Mutating a nanobody against the Jg1653 protein

A leucine on a helix of Jg1653, a protein from Nymphalidae, was the meeting point for all three binding loops (CDRs) of the starting nanobody. The structures and binding effects described here were all predicted by computation, and none was measured.

Target sequence: MTDYHVLGVLSSAQLRQWVRGKAECKLERVILAGQGHRLLAKAEALPLSQYLTNLILKCDALHAAVEKGSLLELQELLDHDHNRQKYVACYDEAGVGLLHKAVFYNYTDIVVWLVNNYSQLVHQRDSVSIVLALSHSKS

Starting binder sequence: QVQLVESGGGLVQPGGSLRLSCAASRSISSMRYLGWYRQAPGKERESVASHFKGRPNIYADSVKGRFTISRDNAKNTVYLQMNSLKPEDTAVYYCTTTDVLTIRPSWGQGTQVTVSS

Modelled complex:
């Protein structure tokens, strides 16, 4: 949570220092908060590690699977990953989580599966503006 | 698994150009990430150029403006155009991709680039 708004105030020089200093935990939190591509743009002079690059790709793929309504793809992306409990909590660039997105699109099979296998997502907080928008579009 | 084979390396004078090719054993059109890395003697392997599907390409600061990553989906080939080469560009160059489903990188065996008088 705190790491999300920290990206909004950090200079490119500070982000480069984090990359040089191998502050992977902090950078990982920024990426999981949906800010991976913004991080890439701000850290233009220093490419991220292979791990962090792969994490950005994982978050993109997870959100794409939910947007398509493909439970099979979502399962394949998570079931063989030792870090699945961490990665399933990823946000997209708009601050929307996987469960909230599945609810928004009314993909009942994905909603049931996520709730049954990743119950921590039930209490996951979205950004206030996005939660309000999703709540008002729900009938 | 995709298999990757790099080619196009060699000896070139400072200021010269080379075009590296990376042939893939299967279609690259659906791949979300294509990248070039290099490793100089005694150094860690470092990213040189990255292509994320649907996003602007990203380059290491040391090669920005001189190197260009591109792809030809019909030939299943990824390219690295290297212009204005410097001695510090001397390294073994590797291409890489990541399988969308497993998020597991595939690497080629590398091609040597030597920039020397």
């Amino acid at each position: 949570m705190t790491d999300y708004h920290v990206l909004g105030v950090l200079s490119s020089a500070q982000l480069r220092q984090w990359v040089r200093g191998k502050a992977e935990c902090k950078l990982e939190r920024v990426i999981l908060a949906g800010q991976g591509h913004r991080l890439l743009a701000k850290a233009e002079a220093l490419p991220l590690s292979q791990y962090l690059t792969n994490l950005i790709l994982k978050c993109d793929a997870l959100h794409a699977a939910v947007e398509k309504g493909s439970l099979l793809e979502l399962q394949e992306l998570l079931d063989h990953d030792h870090n699945r409990q961490k990665y399933v909590a990823c946000y997209d660039e708009a601050g929307v989580g996987l469960l909230h997105k599945a609810v928004f699109y009314n993909y009942t099979d994905i909603v049931v599966w996520l709730v049954n296998n990743y119950s921590q997502l039930v209490h996951q907080r979205d950004s206030v503006s996005i939660v309000l928008a999703l709540s008002h579009s729900k009938s | 698994q995709v298999q990757l084979v790099e080619s196009g390396g060699g000896l070139v004078q400072p200021g010269g150009s080379l075009r590296l090719s990376c042939a893939a054993s299967r279609s690259i059109s659906s791949m979300r990430y294509l990248g070039w890395y290099r490793q100089a003697p005694g150094k860690e392997r470092e990213s040189v150029a990255s292509h994320f599907k649907g996003r602007p390409n990203i380059y290491a600061d040391s090669v920005k403006g001189r190197f260009t990553i591109s792809r030809d989906n019909a030939k299943n080939t990824v390219y690295l155009q290297m212009n204005s080469l410097k001695p510090e560009d001397t390294a073994v160059y590797y291409c890489t991709t990541t399988d969308v489903l497993t998020i597991r990188p595939s690497w080629g065996q590398g091609t040597q680039v030597t920039v020397s008088s």

Numbering is sequential along each chain and follows no antibody scheme. The leucine, target Leu57, lay against binder Tyr33 in CDR1, Phe52 in CDR2, and Thr98 and Ile103 in CDR3. Binder Phe52 and Ile58 also covered target Leu40, and binder Arg55 formed a salt bridge with target Glu93. Each mutant was made from the best binder so far, called the reference, and compared with it.

Mutant 1. Against the starting reference, Phe52Met with Ile58Pro likely lost on binding. In CDR2, Phe52 had rested on target His37, Leu40 and Leu57, and Ile58 on target Leu40. The mutant could not be placed reliably, so its contacts were unknown. Methionine lacks a flat ring and proline restricts the backbone, and either could have loosened this hydrophobic patch.

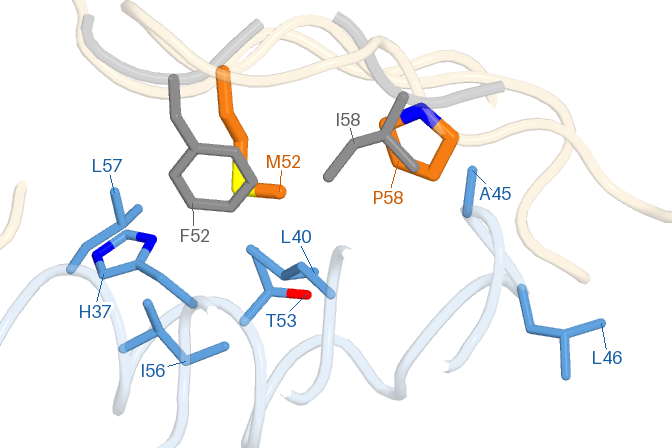
Binder Phe52Met and Ile58Pro near target His37, Leu40 and Leu57, with old side chains gray, new ones orange and target residues blue. Throughout, dashed lines are the polar contacts of just the one model drawn; the text goes by what most predictions agree on, which may be fewer bonds.

Mutant 2. The complex bearing Tyr33Trp and Ile103Met was predicted to be far tighter than the reference complex. Trp33 kept the tyrosine's contacts with target Thr53 and Leu57, while Met103 stayed on target Asn54 and Lys58 but left Leu57. Binder Phe52 gained target Ile56, binder Arg32 gained target Ala61, and binder Thr98 traded packing on target Leu57 for Asn54. The broader ring and flexible methionine may together have seated the loops better on the helix. This mutant became the reference.

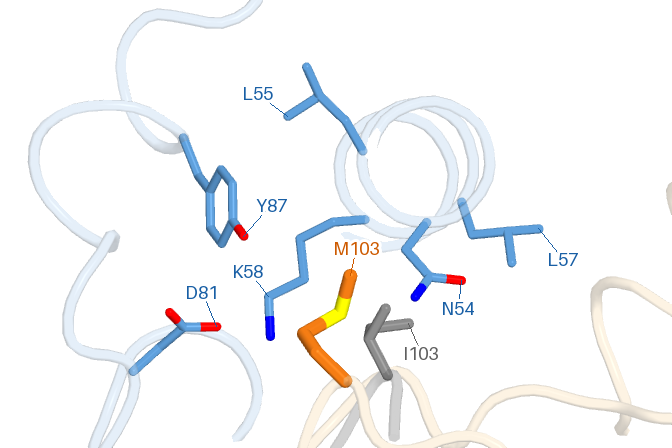
Binder Ile103Met near target Asn54, Leu57 and Lys58.

Mutant 3. The computed effect of Tyr59Ile and Thr98Tyr, judged against the reference, was a large reduction in binding. Tyr59 in CDR2 had only grazed target Ala45 and Leu46, whereas Thr98 had been hydrogen-bonded to target Asn54. No dependable binding geometry emerged. Tyrosine holds its hydroxyl much farther from the backbone than threonine does, which may have cost that bond.

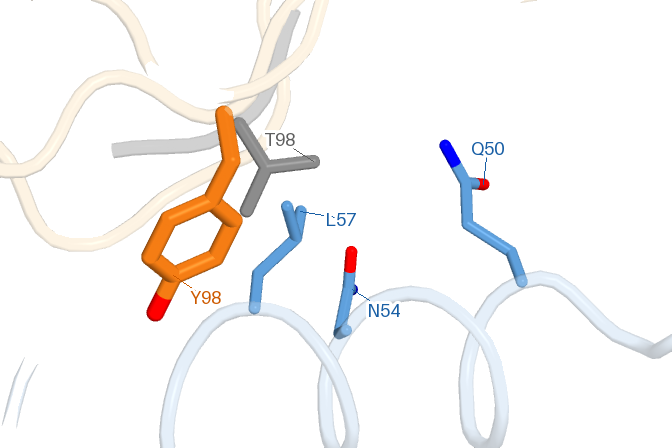
Binder Thr98Tyr, overlaid on the earlier pose, near target Gln50, Asn54 and Leu57.

Mutant 4. Phe52Asp with Ile58Thr amounted to a large downgrade in predicted binding. Phe52 had spanned target His37, Leu40, Thr53, Ile56 and Leu57, and Ile58 had covered target Leu40 and Leu46. The mutant's position was uncertain. Burying a carboxylate and a hydroxyl on this mostly nonpolar surface would probably strip them of water with little in return.

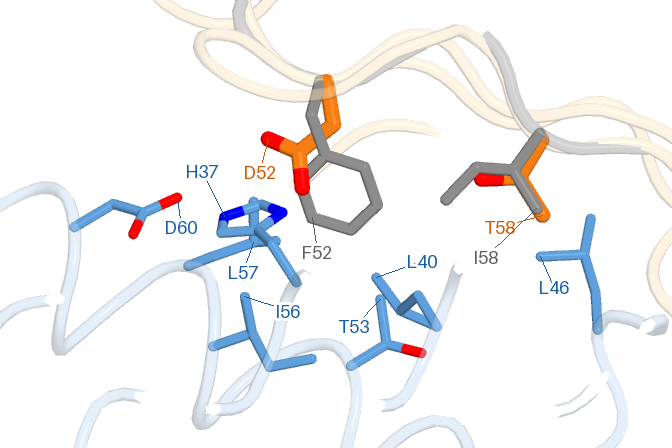
Binder Phe52Asp and Ile58Thr, overlaid on the earlier pose, near target Leu40, Leu46 and Leu57.

Mutant 5. Thr98Tyr and Leu101Phe left the nanobody a much weaker predicted binder. In the reference CDR3, Thr98 bonded to target Asn54 and Leu101 leaned on target Glu76 and Leu77. The mutant had no trustworthy pose. The added rings may have crowded the loop, and suspicion fell on the recurring Thr98Tyr, although it was not tested alone.

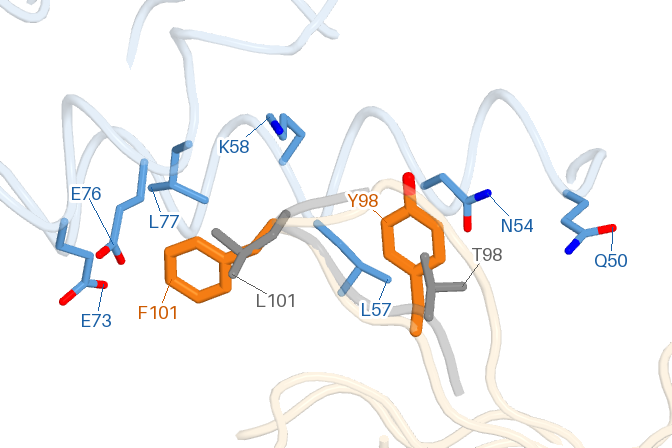
Binder Leu101Phe and Thr98Tyr near target Asn54, Leu57, Glu76 and Leu77.

Mutant 6. With the reference as the baseline, Arg32Pro and Phe52Val sharply lowered predicted affinity. Arg32 in CDR1 had touched target Ala61, and Phe52 had bridged target Leu40 and Leu57. New contacts could not be assigned. Valine is hydrophobic but was probably too short for that span, and proline may have distorted the backbone beside binder Trp33.

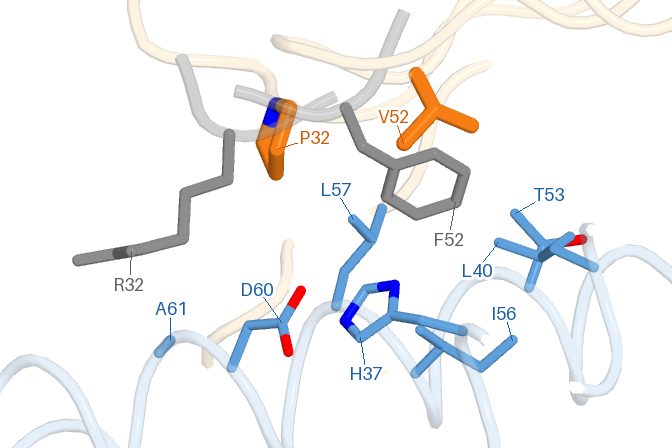
Binder Phe52Val and Arg32Pro near target Leu40, Leu57 and Ala61.

Mutant 7. Against the reference, Arg55Asn with Ile58Leu likely won on binding. Asn55 in CDR2 kept a hydrogen bond to target His37 and gained Leu40, giving up the salt bridge to target Glu93. Leu58 retained target Leu40 and Leu46 and added Ala45 and Pro47. Salt bridges appeared from binder Arg32 to target Asp60 and from binder Asp61 to target Arg20, though binder Val100 lost some packing. A closer fit along the target loop plausibly outweighed the losses. Both mutations were carried forward.

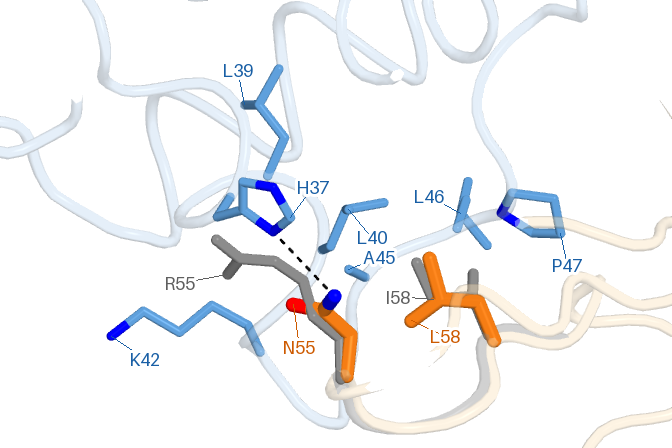
Binder Ile58Leu and Arg55Asn, with the old binder overlaid on the new pose, near target His37, Leu40, Leu46 and Pro47.

Mutant 8. The complex bearing Trp33Ile and Phe52Arg was likely far looser than the reference complex. Trp33 had covered target Gln50, Thr53 and Leu57, sharing the latter residues with binder Phe52. The mutant found no convincing placement. Removing both rings and bringing a charge to the target's leucines probably undermined the center of the interface.

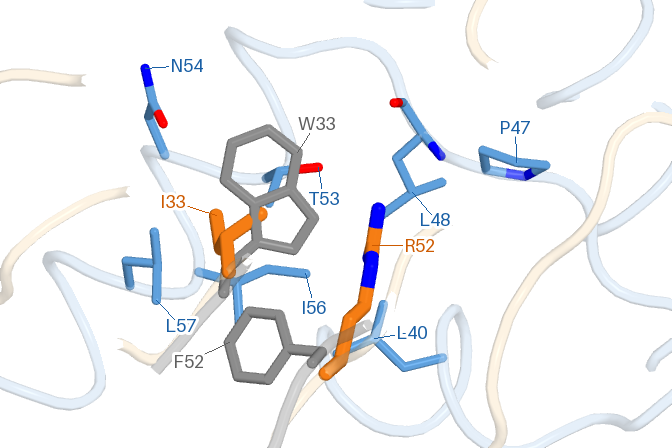
Binder Phe52Arg and Trp33Ile, overlaid on the earlier pose, near target Leu40, Thr53 and Leu57.

Mutant 9. The modelled effect of the reversions Trp33Tyr and Leu58Ile was a reduction in binding. Tyr33 held target Thr53 and Leu57 but lost Gln50, and Ile58 touched the same residues as the leucine had. Elsewhere, binder Phe52 lost target His37 and Ile56, and binder Ser50 lost target Pro47, although new hydrogen bonds formed. Tryptophan and leucine may therefore have helped partly by positioning their neighbors.

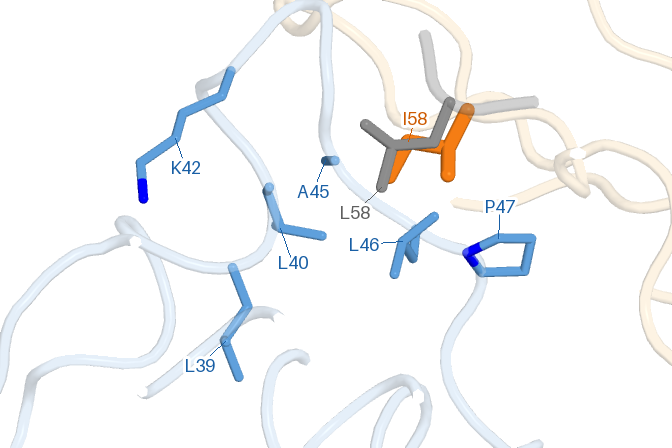
Binder Leu58Ile near target Leu40, Ala45, Leu46 and Pro47.

Mutant 10. Lys53Glu with Pro105Asn counted as an upgrade to predicted binding. Position 53 in CDR2 made no lasting target contact with either side chain. In CDR3, Pro105 had merely brushed target Gln50, whereas Asn105 lay against it and hydrogen-bonded to both target Gln50 and Asn54. Binder Met103 also gained target Tyr51, while binder Trp33 and Thr96 let go of target Gln50. Pairing an amide with the target's amides seemed the likelier cause, though the mutations were not separated. Both entered the reference.

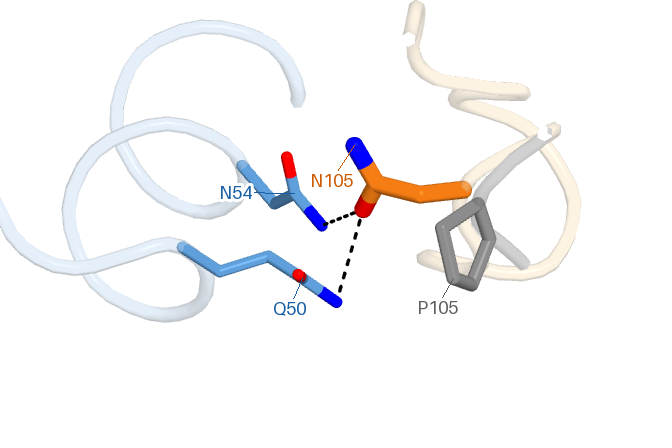
Binder Pro105Asn near target Gln50 and Asn54.

Mutant 11. Phe52His and Asn105Asp left the nanobody a weaker binder by prediction. His52 kept target Leu40, Thr53 and Leu57 but lost His37 and Ile56. Asp105 bonded to target Gln50 but no longer to Asn54. The binder shifted, and its Trp33 left target Leu57. The smaller, more polar ring may have fitted less well, and aspartate cannot donate side-chain hydrogen bonds as asparagine does.

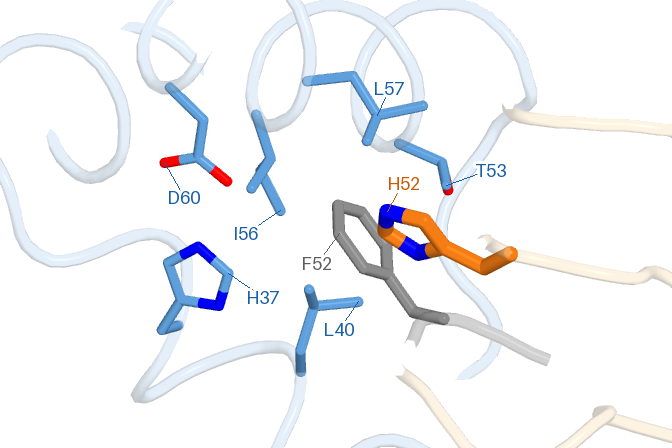
Binder Phe52His near target His37, Leu40, Ile56 and Leu57.

Mutant 12. Relative to the reference, Trp33Leu and Tyr59Arg greatly lowered expected affinity. Trp33 had lain over target Thr53 and Leu57, while Tyr59 skimmed target Ala45, Leu46 and Pro47. The new complex was too uncertain to interpret. Leucine probably could not replace the broad tryptophan face, though the added charge might also have contributed.

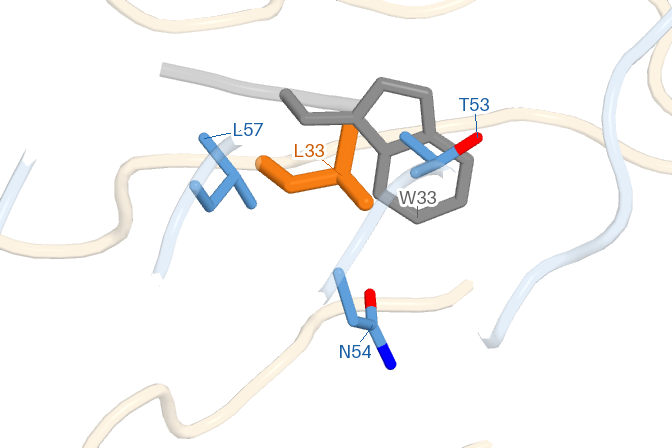
Binder Trp33Leu near target Thr53, Asn54 and Leu57.

Mutant 13. Against the reference, Phe52Leu with Met103Asn likely lost heavily on binding. Of the phenylalanine's partners, Leu52 kept only target Leu57. Met103 had nestled among target Tyr51, Asn54, Leu55, Lys58 and Tyr87. Asn103 lost that packing, kept the backbone hydrogen bond to target Asn54 and added a bond to target Asp81. The polar gain apparently could not repay the nonpolar contact lost in both loops.

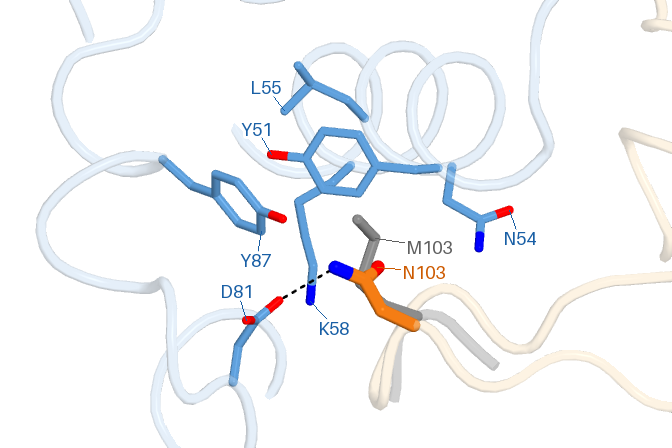
Binder Met103Asn near target Tyr51, Asn54, Asp81 and Tyr87.

Mutant 14. The complex bearing Pro56Ser and Val100Ile was likely looser than the reference complex. In CDR2, Pro56 had touched target Ala41, and Ser56 met target Lys42 instead. In CDR3, Ile100 kept target Leu57, Leu77 and the backbone bond to Lys58, but lost valine's packing on target Lys58 and Ala61. Binder Leu101 lost its own backbone bond to target Lys58, and binder Met103 left target Tyr51 and Leu55. The extra bulk may have nudged CDR3 off the helix.

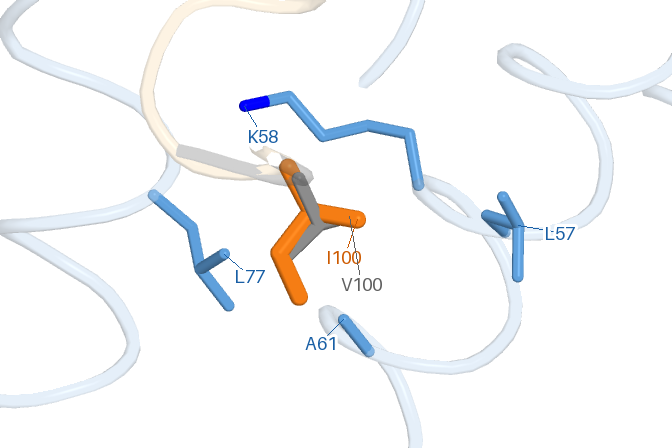
Binder Val100Ile near target Leu57, Lys58, Ala61 and Leu77.

Mutant 15. The predicted effect of Leu58Trp and Thr98Tyr was a large reduction in binding. Trp58 hydrogen-bonded to the backbone of target Ala45 and kept Pro47, but abandoned target Leu40 and Leu46. Tyr98 still touched target Asn54 and Leu57, without threonine's hydrogen bond. The pose moved, and binder Asp61 lost its salt bridge to target Arg20. One or both rings were probably too large for the earlier fit.

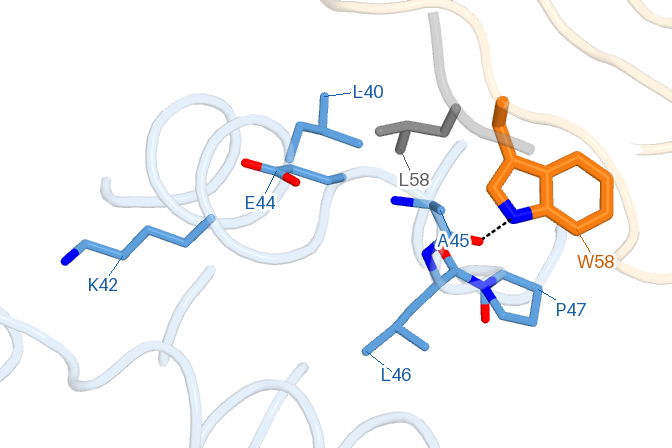
Binder Leu58Trp near target Leu40, Ala45, Leu46 and Pro47.

Mutant 16. Tyr59Leu with Asn105Arg represented a steep downgrade in computed binding. Leu59 remained marginal, just reaching target Leu46. Arg105 rested on target Gln50 but lost the hydrogen bonds to it and to Asn54, and binder Leu58, Val100 and Met103 each shed some packing. Arginine was probably too long to meet the amides as asparagine had.

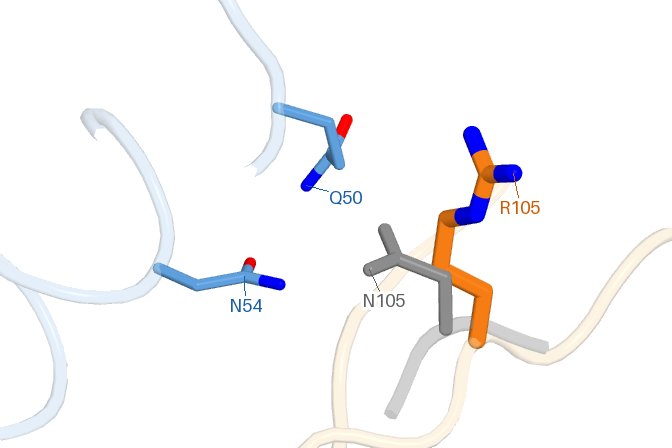
Binder Asn105Arg near target Gln50 and Asn54.

Mutant 17. Asn55Val and Leu101Val left a binder expected to be weaker than the reference. Val55 stayed on target Leu40 but had no polar group to bond with target His37. Val101 kept the backbone bond to target Lys58 but fell short of Glu76 and Leu77. Packing by binder Phe52 and Leu58 also thinned. Either the missing bond or the shorter reach could have been responsible.

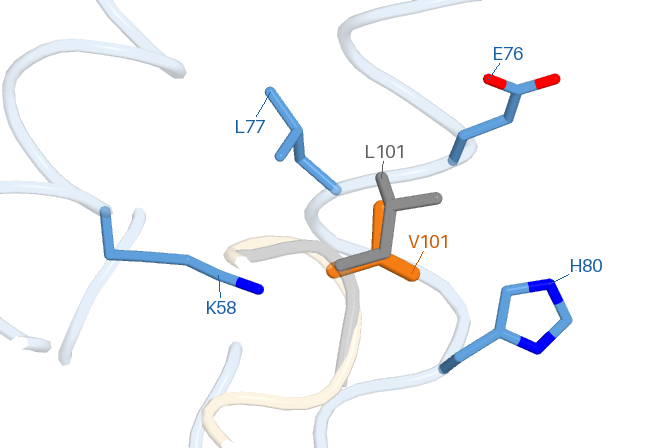
Binder Leu101Val near target Lys58, Glu76 and Leu77.

Mutant 18. With the reference as the baseline, Tyr59Leu and Met103Lys lowered predicted affinity by a wide margin. Tyr59 had been peripheral, while Met103 had occupied the patch around target Tyr51, Leu55 and Tyr87. No reliable arrangement was obtained. Lysine would bring a charge into that patch beside target Lys58, a plausible penalty, although Tyr59Leu could have shared the blame.

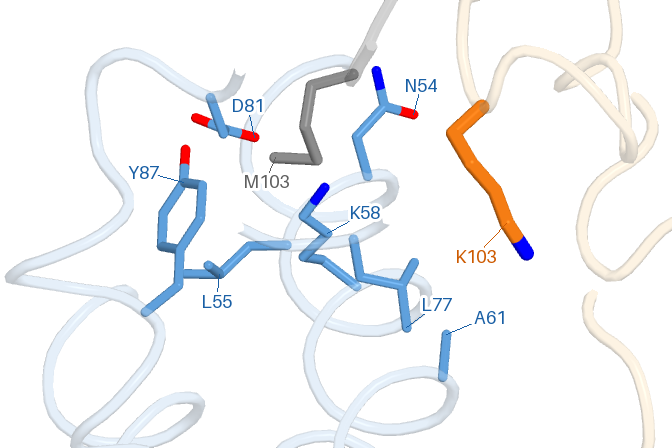
Binder Met103Lys, overlaid on the earlier pose, near target Leu55, Lys58 and Tyr87.

The best design overall was mutant 10, which carried Tyr33Trp, Lys53Glu, Arg55Asn, Ile58Leu, Ile103Met and Pro105Asn. It was predicted to bind far better than the starting nanobody, and its interface was modelled with confidence.

Final binder sequence: QVQLVESGGGLVQPGGSLRLSCAASRSISSMRWLGWYRQAPGKERESVASHFEGNPNLYADSVKGRFTISRDNAKNTVYLQMNSLKPEDTAVYYCTTTDVLTMRNSWGQGTQVTVSS

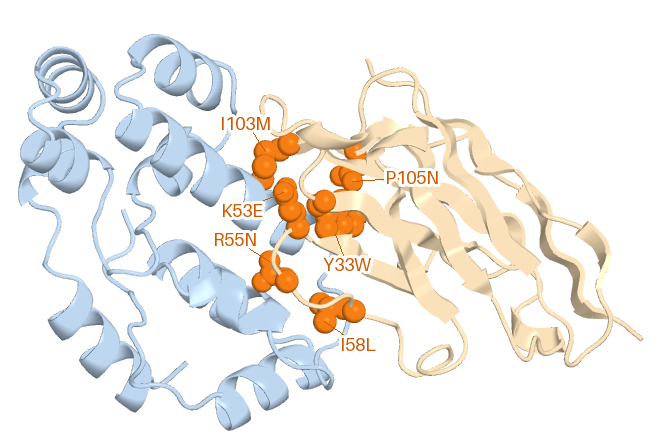
The whole final complex, with the target pale blue, the binder pale orange and side chains that differ from the start as orange spheres.

The predictions favored a binder with aromatic rings over target Thr53 and Leu57: tryptophan at binder position 33 and phenylalanine at 52, the latter also reaching target His37, Leu40 and Ile56. Around them, they favored moderately sized nonpolar side chains. Binder Leu58 lay along the target's Ala45 to Pro47 loop, binder Val100 and Leu101 met target Leu77, and binder Met103 sat among target Tyr51, Leu55 and Tyr87. Short, neutral polar groups suited the hydrogen-bonding sites, with binder Asn55 facing target His37, binder Thr98 facing target Asn54, and binder Asn105 linking target Gln50 and Asn54.

The predictions disfavored binders with charge at positions 52, 103 or 105, smaller side chains at 33 or 52, or extra bulk at 58, 98 or 100. Every mutant that replaced binder Tyr59 also fared far worse, despite its light contact. Because mutations always came in pairs, these preferences for individual positions remained inferences.